# Side-chain swaps in a minibinder for a Holliday junction resolvase

The target was a Holliday junction resolvase from unclassified Euryarchaeota.

Target sequence: MGRIFERELKGILRADEDMLVRVTKTCEDNEKKAYYRIQEKPFMVIRGAGSLGVDLVAIRSDLSLPIEVKSSVSDVLRFSRNEKLAVQAAEMMDDCRRVGLMPIYAFRYKRQRGDAWRIFTLDVGPINGRLRVVYSRLPKIAPSKEGNLIMRWHDGMPLNKFIDYIVTISS

Starting minibinder: NGGPPRPINFRELLAVLKINHDKFASEGIVFKDVPDYKKFFEEILREYLKKHNLSFDFSLDPS

Predicted complex (target, then binder):
């Protein structure tokens, strides 16, 4: 199940110190420093636990992020493997476009040491305001040659860099 | 309100998030820690739930 990693990401975004110690234990020093910047601008995090139709919602005074959490022993997630994945992505895209919110897909690679989290978004653009630069930098989950969405872990933005961005833009 | 409330859906939660941010922007509110804007958000959420006869299971937010 992905509940462990939903709780892990919630703990990171809330700037839970025990969680930050644990997840940064094997990170490089620059990555650790970037992770700890979350303490400057922590989020309130609601876990949907499947009943809400979204895994997490991270809320801050200046921005909110609806988040899908994915974890795998593989560094590739194919949305075609499960019809629900493609439907969820389409619904997330439509819903976020209507209100101008930037959706997040957070991919946790189970075998990875260091910063095991990678951040993606969906092609919901345009995104205006403070998030415009971050949105332009975030990889959008793109279709394969066959037309099905694929998330390749190595293509994602490391969570430590994403934290650095979202703390910096709120300054 | 002619019956028991139904659970809020994701689209409705996004509307609450937009209301929250619009109110923060219009009032110039600055919160320095999570407890302050958590209380602010929860009050907006409760007002929305009451107005639209919706429910939200706060037990889904364990630490």
């Amino acid at each position: 199940m992905g509940r462990i990693f939903e709780r892990e990401l919630k703990g990171i975004l809330r700037a839970d110190e025990d969680m930050l110690v644990r997840v940064t234990k094997t990170c490089e020093d620059n990555e650790k420093k970037a992770y700890y910047r979350i303490q400057e601008k922590p989020f309130m995090v609601i876990r949907g636990a499947g009943s809400l139709g979204v895994d997490l919602v991270a809320i801050r005074s200046d921005l909110s992020l609806p988040i899908e959490v994915k974890s795998s022993v593989s560094d590739v997630l194919r949305f075609s493997r499960n019809e629900k994945l493609a439907v969820q992505a389409a619904e997330m895209m439509d819903d976020c476009r209507r209100v101008g919110l930037m959706p997040i897909y957070a991919f946790r690679y189970k075998r990875q040491r260091g910063d095991a989290w990678r951040i993606f978004t969906l092609d919901v653009g345009p995104i205006n305001g403070r998030l415009r630069v971050v949105y332009s930098r975030l990889p959008k989950i793109a279709p394969s040659k066959e037309g099905n969405l694929i998330m390749r872990w190595h293509d994602g933005m490391p969570l430590n860099k994403f934290i650095d961005y979202i703390v910096t833009i709120s300054s | 309100n002619g019956g028991p409330p139904r659970p809020i859906n994701f689209r409705e939660l996004l509307a609450v998030l937009k209301i929250n941010h619009d109110k923060f922007a219009s009032e110039g509110i600055v919160f320095k820690d999570v407890p302050d804007y958590k209380k602010f958000f929860e009050e907006i959420l409760r007002e929305y739930l009451k107005k639209h006869n919706l429910s939200f299971d706060f037990s889904l937010d364990p630490s």

All structures and binding effects described here were predicted by computation, and none was measured.

## 1. Tyr37→Phe

Tyr37, in the binder's second helix, lay against target Met44 and Arg60 and hydrogen-bonded to the backbone of target Pro42. Removing its hydroxyl was predicted to be harmless, and the starting design remained the current lead. Phe37 lost the bond but touched target Met44, Ile59, Arg60 and Ser61, which suggested that packing could suffice here.

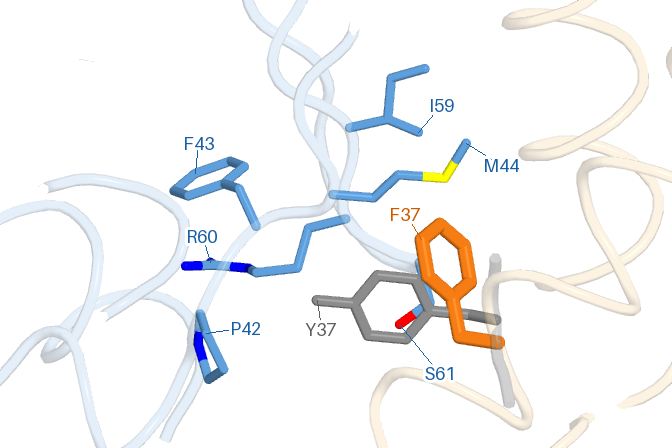
Tyr37→Phe, with the old side chain in gray, the new one in orange and target residues, including Pro42, Met44 and Arg60, in blue. In every panel, a dashed line is a polar contact in that particular model; the text follows the consensus of the predictions, so the two can differ.

## 2. Phe41→Tyr

One helical turn along, binder Phe41 sat on a greasy patch formed by target Met44, Ile46 and Ile59. Adding a hydroxyl was predicted to be harmful, and the swap was dropped. No reliable bound structure emerged, so there were no new contacts to inspect. One plausible cost was burying a polar group among side chains that offered little to replace its hydrogen bonds with water.

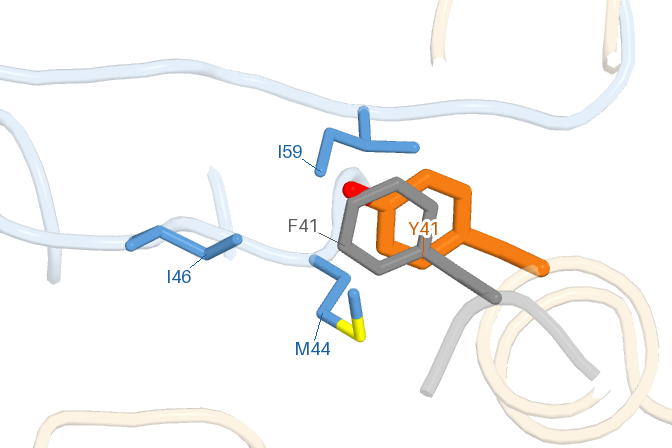
Phe41→Tyr beside target Met44, Ile46 and Ile59.

## 3. Arg11→Ala

In the binder's first helix, Arg11 formed a salt bridge with target Asp95 while resting against the like-charged target Arg98. Trimming it to alanine was neutral in the prediction, leaving the lead unchanged. Ala11 only grazed Asp95. Losing an attraction and a repulsion together may have left the balance much as it was.

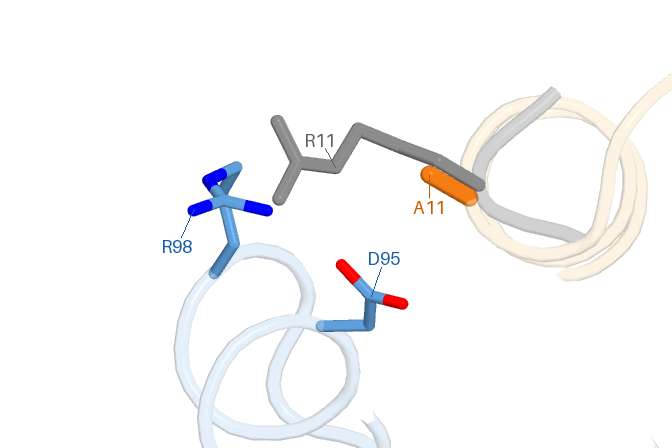
Arg11→Ala with target Asp95 and Arg98.

## 4. Ser63→Asp

The binder's last residue, Ser63, made only glancing contact with target Arg7 and Arg14. An aspartate here was predicted to be harmless, but was not kept. It did form a salt bridge with target Arg14, though an ion pair at a mobile chain end may earn little in competition with water.

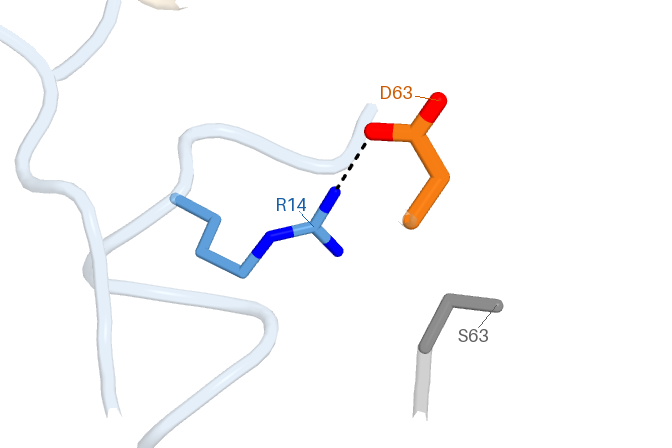
Ser63→Asp near target Arg14, with the old binder superimposed on the new pose.

## 5. Leu14→Thr

Leu14, in the binder's first helix, touched target Pro66, Asp95 and Val99. The smaller, more polar threonine was predicted to be helpful, and this variant became the current lead. Thr14 settled against target Leu101. The contacts did not clearly explain the gain, although a shorter side chain may have let the helix sit more comfortably.

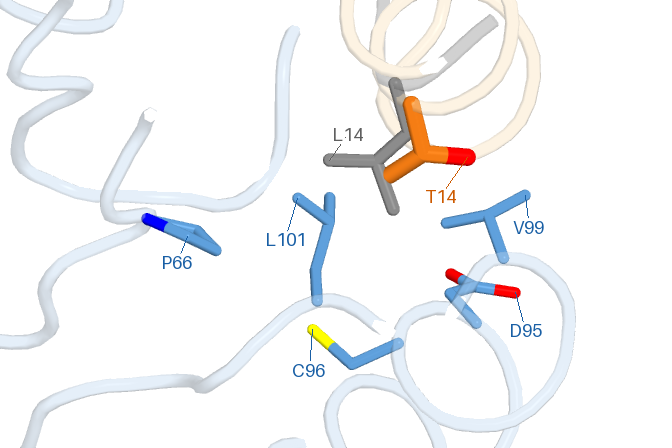
Leu14→Thr among target Pro66, Asp95, Val99 and Leu101.

## 6. Asn20→Phe

Farther along that helix, Asn20 scarcely reached target Arg60 and Ser61. Phenylalanine came out as helpful in the prediction and joined Thr14 in the lead. Its ring lay on target Ile59 and Ser61, while binder Leu13 gained contact with target Val57 and binder His21 hydrogen-bonded to the backbone of Ser61. Covering more of the hydrophobic Ile59 was a likely source of the benefit.

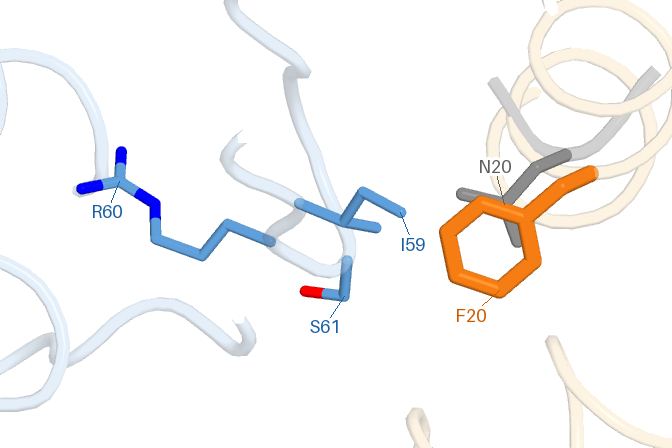
Asn20→Phe alongside target Ile59, Arg60 and Ser61.

## 7. Phe20→Tyr and Tyr37→Gln

Binder Phe20 rested on target Ile59 and Ser61, while binder Tyr37 touched target Arg60 and Ser61 and bonded to the backbone of target Pro42. Together, the swaps were predicted to make no real difference, so the lead stood.

Tyr20 retained only Ile59. Gln37 touched Arg60 and made a hydrogen bond to the backbone of Ile59, and some packing elsewhere on the first helix was lost. The new bond may have offset the losses, but the two swaps could not be judged separately.

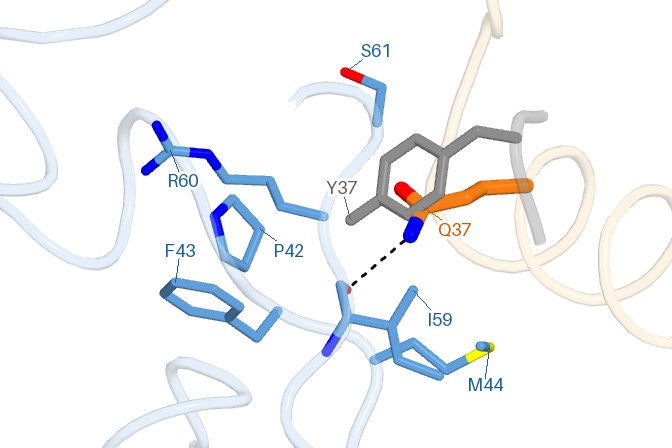
Tyr37→Gln with target Pro42, Ile59, Arg60 and Ser61.

## 8. Leu17→Ala and Lys38→Met

Leu17, in the binder's first helix, contacted target Ile59 and Ser64, and Lys38, in its second, lay along target Met44. This pair of swaps was predicted to be very harmful and was discarded.

Met38 still touched Met44, but Ala17 reached only Ile59. Binder Thr14 and Lys18 also lost target Val99, and binder Phe20 lost target Ser61, despite some new contacts elsewhere. A hollow left by the missing leucine was a plausible cause, although neither swap was tested alone.

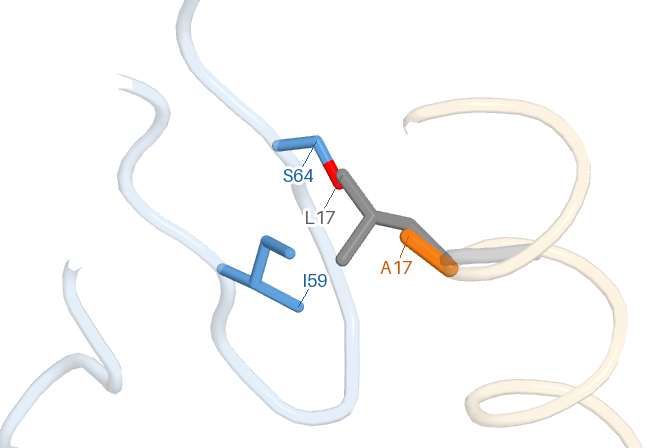
Leu17→Ala near target Ile59 and Ser64, with the old binder overlaid on the new pose.

## 9. Leu13→Phe

Leu13, in the binder's first helix, nestled against target Leu52 and Val57. The prediction rated phenylalanine harmless but no better, and the lead kept leucine. The ring met the same two residues, while binder Phe10 lost a backbone hydrogen bond to Leu52. Either hydrophobic side chain seemed able to cover this patch.

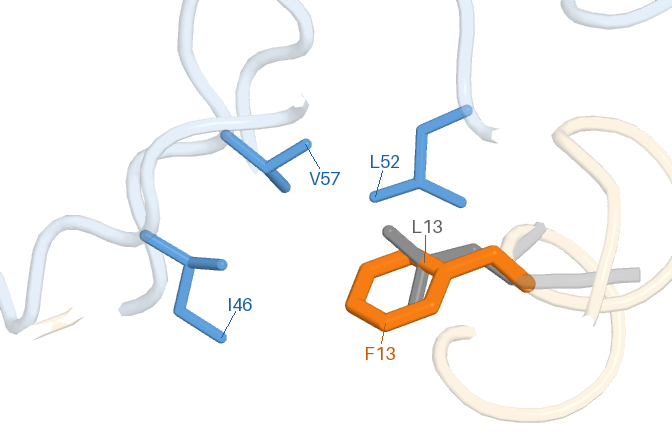
Leu13→Phe beside target Ile46, Leu52 and Val57.

## 10. Phe24→Ile

Late in the binder's first helix, Phe24 leaned on target Ser61. Isoleucine was predicted to be very helpful, and the variant took over as the current lead.

Ile24 still touched Ser61, and the new contacts appeared elsewhere. Binder His21 now also packed against Ser61, and binder Tyr37 gained contact with target Ile59 and a hydrogen bond to the backbone of target Met44. Replacing the bulky ring may have allowed both helices to seat more closely.

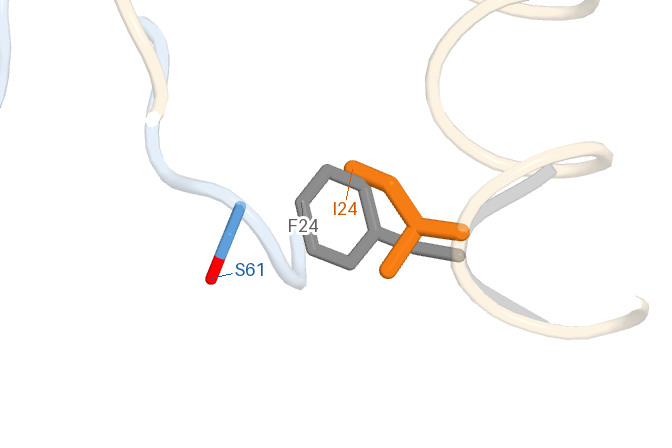
Phe24→Ile next to target Ser61.

## 11. Tyr37→Leu

Binder Tyr37 now hydrogen-bonded to the target backbone at Pro42, Met44 and Ile59, and touched target Met44, Ile59, Arg60 and Ser61. Swapping in leucine was predicted to be harmless, and the lead did not change. Leu37 kept only the packing against Arg60 and Ser61, so the tyrosine's hydrogen bonds apparently brought little net benefit.

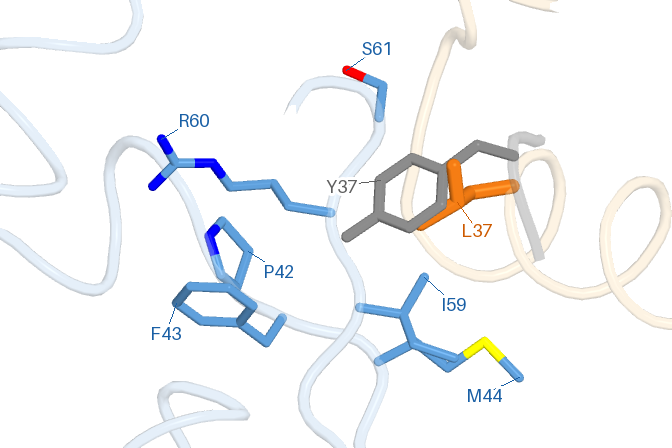
Tyr37→Leu among target Pro42, Met44, Ile59, Arg60 and Ser61.

## 12. Ala15→Asp and Pro62→Asp

Neither Ala15, in the binder's first helix, nor Pro62, in its tail, had a lasting contact with the target. Making both acidic had a neutral predicted effect, and the pair was not carried forward.

Asp15 formed a salt bridge with target Arg98, and the backbone of binder Asp62 bonded to target Arg14. Among other shifts, binder Arg11 lost a salt bridge with target Asp94. The variant may simply have traded some polar contacts for others of similar worth.

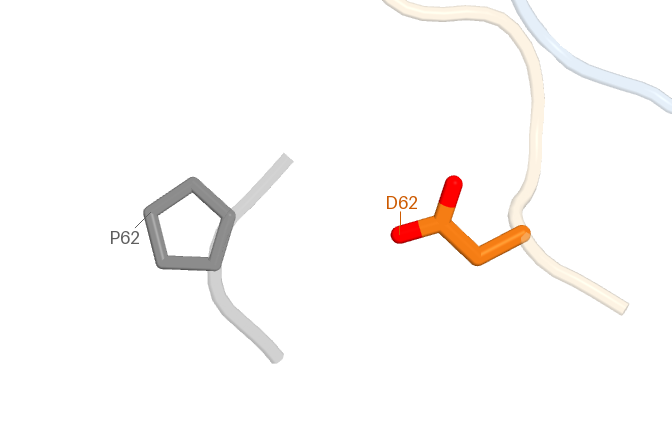
Pro62→Asp, with the old binder overlaid on the new pose and no target residue near enough to draw.

## 13. Tyr37→Met

Binder Tyr37 still bridged the target's Pro42 to Met44 and Ile59 to Ser61 stretches through packing and hydrogen bonds. Methionine was predicted to be harmless, without displacing the lead. It made no hydrogen bonds but touched target Met44, Arg60 and Ser61. Its flexible chain probably covered enough of the same surface.

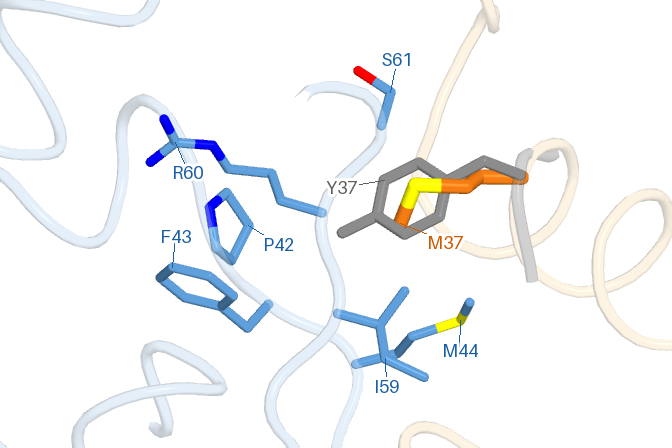
Tyr37→Met with target Pro42, Met44, Arg60 and Ser61.

## 14. Asp61→Ile and Pro62→Asp

In the binder's tail, Asp61 held a salt bridge with target Lys10, while Pro62 had no steady partner. The double swap was predicted to be helpful, and both changes entered the current lead.

Ile61 lay on target Met44 and Ile46. Binder Asp62 took over the salt bridge with Lys10, touched target Arg14 and made a backbone-to-backbone hydrogen bond with target Val45. Binder Leu60 formed a similar bond with target Arg47. The tail thus appeared to run along a target strand, adding hydrophobic contact while preserving the charge pair. Removing proline freed a backbone NH, which may have helped, but neither swap could be credited alone.

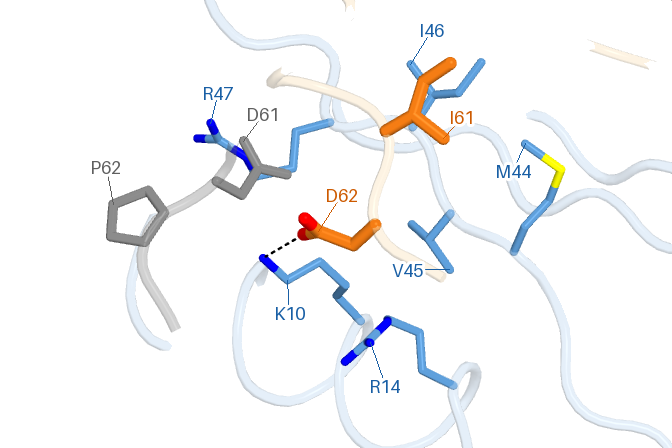
Asp61→Ile and Pro62→Asp with target Lys10, Arg14 and Met44 to Arg47, the old binder superimposed on the new pose.

## 15. Tyr37→Met with the altered tail

In the new lead, binder Tyr37 bonded to the backbone of target Pro42 and Ile59 and touched target Met44, Ile59, Arg60 and Ser61. Methionine again left predicted binding about level, and tyrosine stayed. Met37 contacted Met44, Arg60 and Ser61 as before, suggesting that this position's tolerance did not depend on the tail.

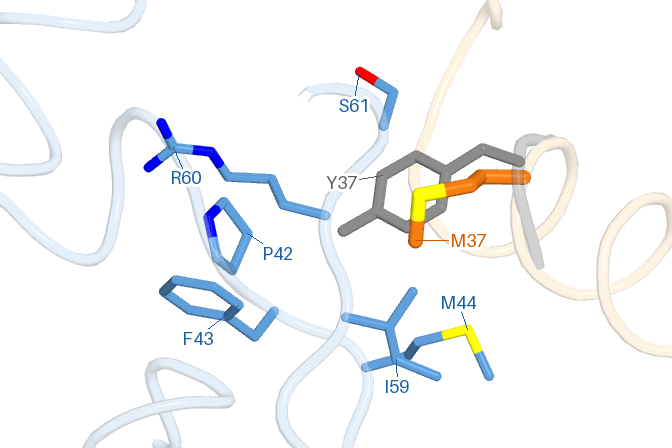
Tyr37→Met near target Met44, Ile59, Arg60 and Ser61.

## 16. Leu60→Phe

Leu60, in the binder's tail, rested against target Arg47 and shared a backbone hydrogen bond with it. A phenylalanine there was predicted to be harmless, though it was not adopted. Phe60 preserved both interactions and also reached target Ala49. The backbone pairing, available to either residue, may have mattered more than the side chain.

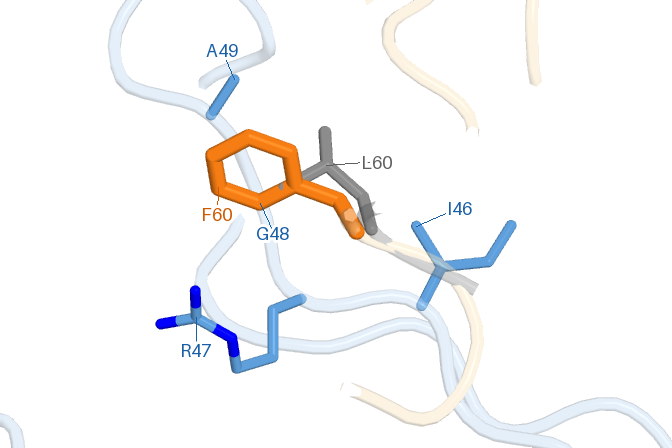
Leu60→Phe along target Ile46, Arg47, Gly48 and Ala49.

## 17. Leu13→Phe on the later lead

By now, binder Leu13 touched target Ile46 and Leu52. The predicted effect of phenylalanine was once more neutral, and the lead held. Phe13 kept both neighbors and added target Val57, but leucine had probably covered the useful surface already.

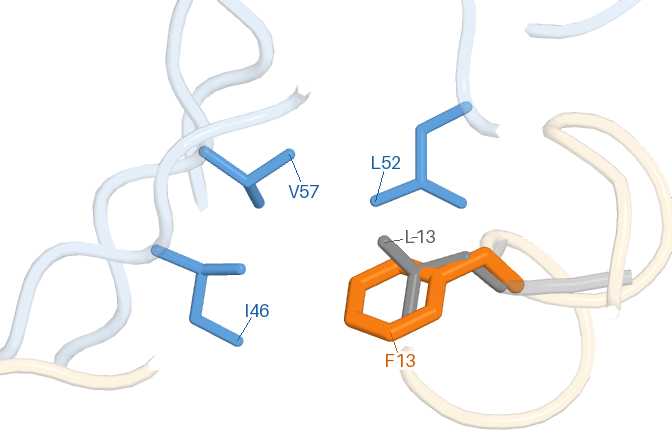
Leu13→Phe with target Ile46, Leu52 and Val57.

## 18. Phe41→Trp

Binder Phe41 still sat on target Met44, Ile46 and Ile59. The larger tryptophan was predicted to be harmless, with no gain to change the lead, and it touched the same three residues. Bulk alone therefore seemed an unlikely explanation for the earlier tyrosine result. The placement of the hydroxyl was a better candidate, although the two swaps were made on different leads.

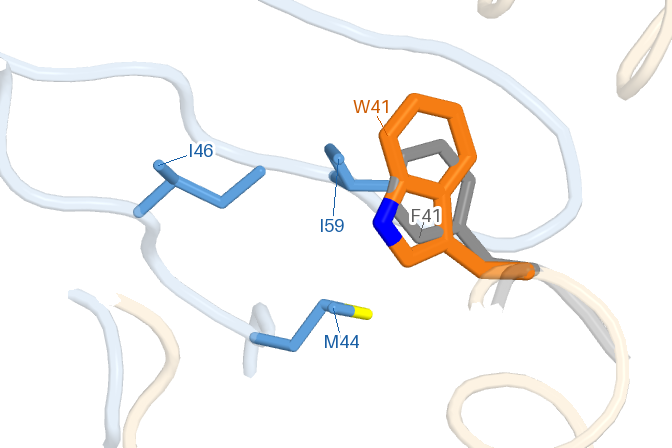
Phe41→Trp against target Met44, Ile46 and Ile59.

## What this target wants from a binder

The best design overall was variant 14, which carried Leu14→Thr, Asn20→Phe, Phe24→Ile, Asp61→Ile and Pro62→Asp. Its predicted binding was far better than that of the starting design, and its interface was modelled with confidence.

Final minibinder: NGGPPRPINFRELTAVLKIFHDKIASEGIVFKDVPDYKKFFEEILREYLKKHNLSFDFSLIDS

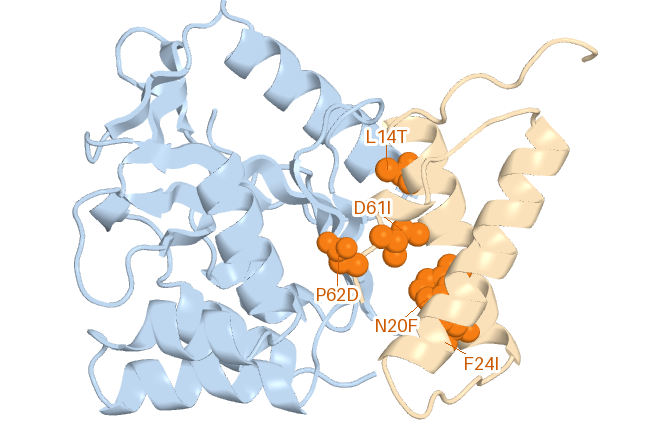
The final complex, with the target in pale blue, the binder in pale orange and side chains that differ from the start as orange spheres.

The predictions favored hydrophobic cover for the target's strands around Met44, Ile46 and Ile59, supplied by binder Leu17, Phe20, Tyr37, Phe41 and Ile61. Binder Phe10 and Leu13 extended that cover toward target Pro66, Met92 and Leu52. Fit appeared to count for more than size: along the first helix, the preferred residues were a small threonine at 14, an aromatic ring at 20 and isoleucine over phenylalanine at 24. In the tail, the predictions favored hydrophobic Ile61 together with acidic Asp62 near target Lys10, with the backbone paired to target Val45 and Arg47.

Other binder positions were forgiving. Position 37 accepted phenylalanine, leucine or methionine, 13 and 60 accepted phenylalanine, 41 accepted tryptophan, and 11 accepted alanine. Variants with extra salt bridges to target Arg14 or Arg98 brought no predicted gain. The changes to avoid, according to the predictions, were tyrosine at binder position 41 and the combination of Leu17→Ala with Lys38→Met.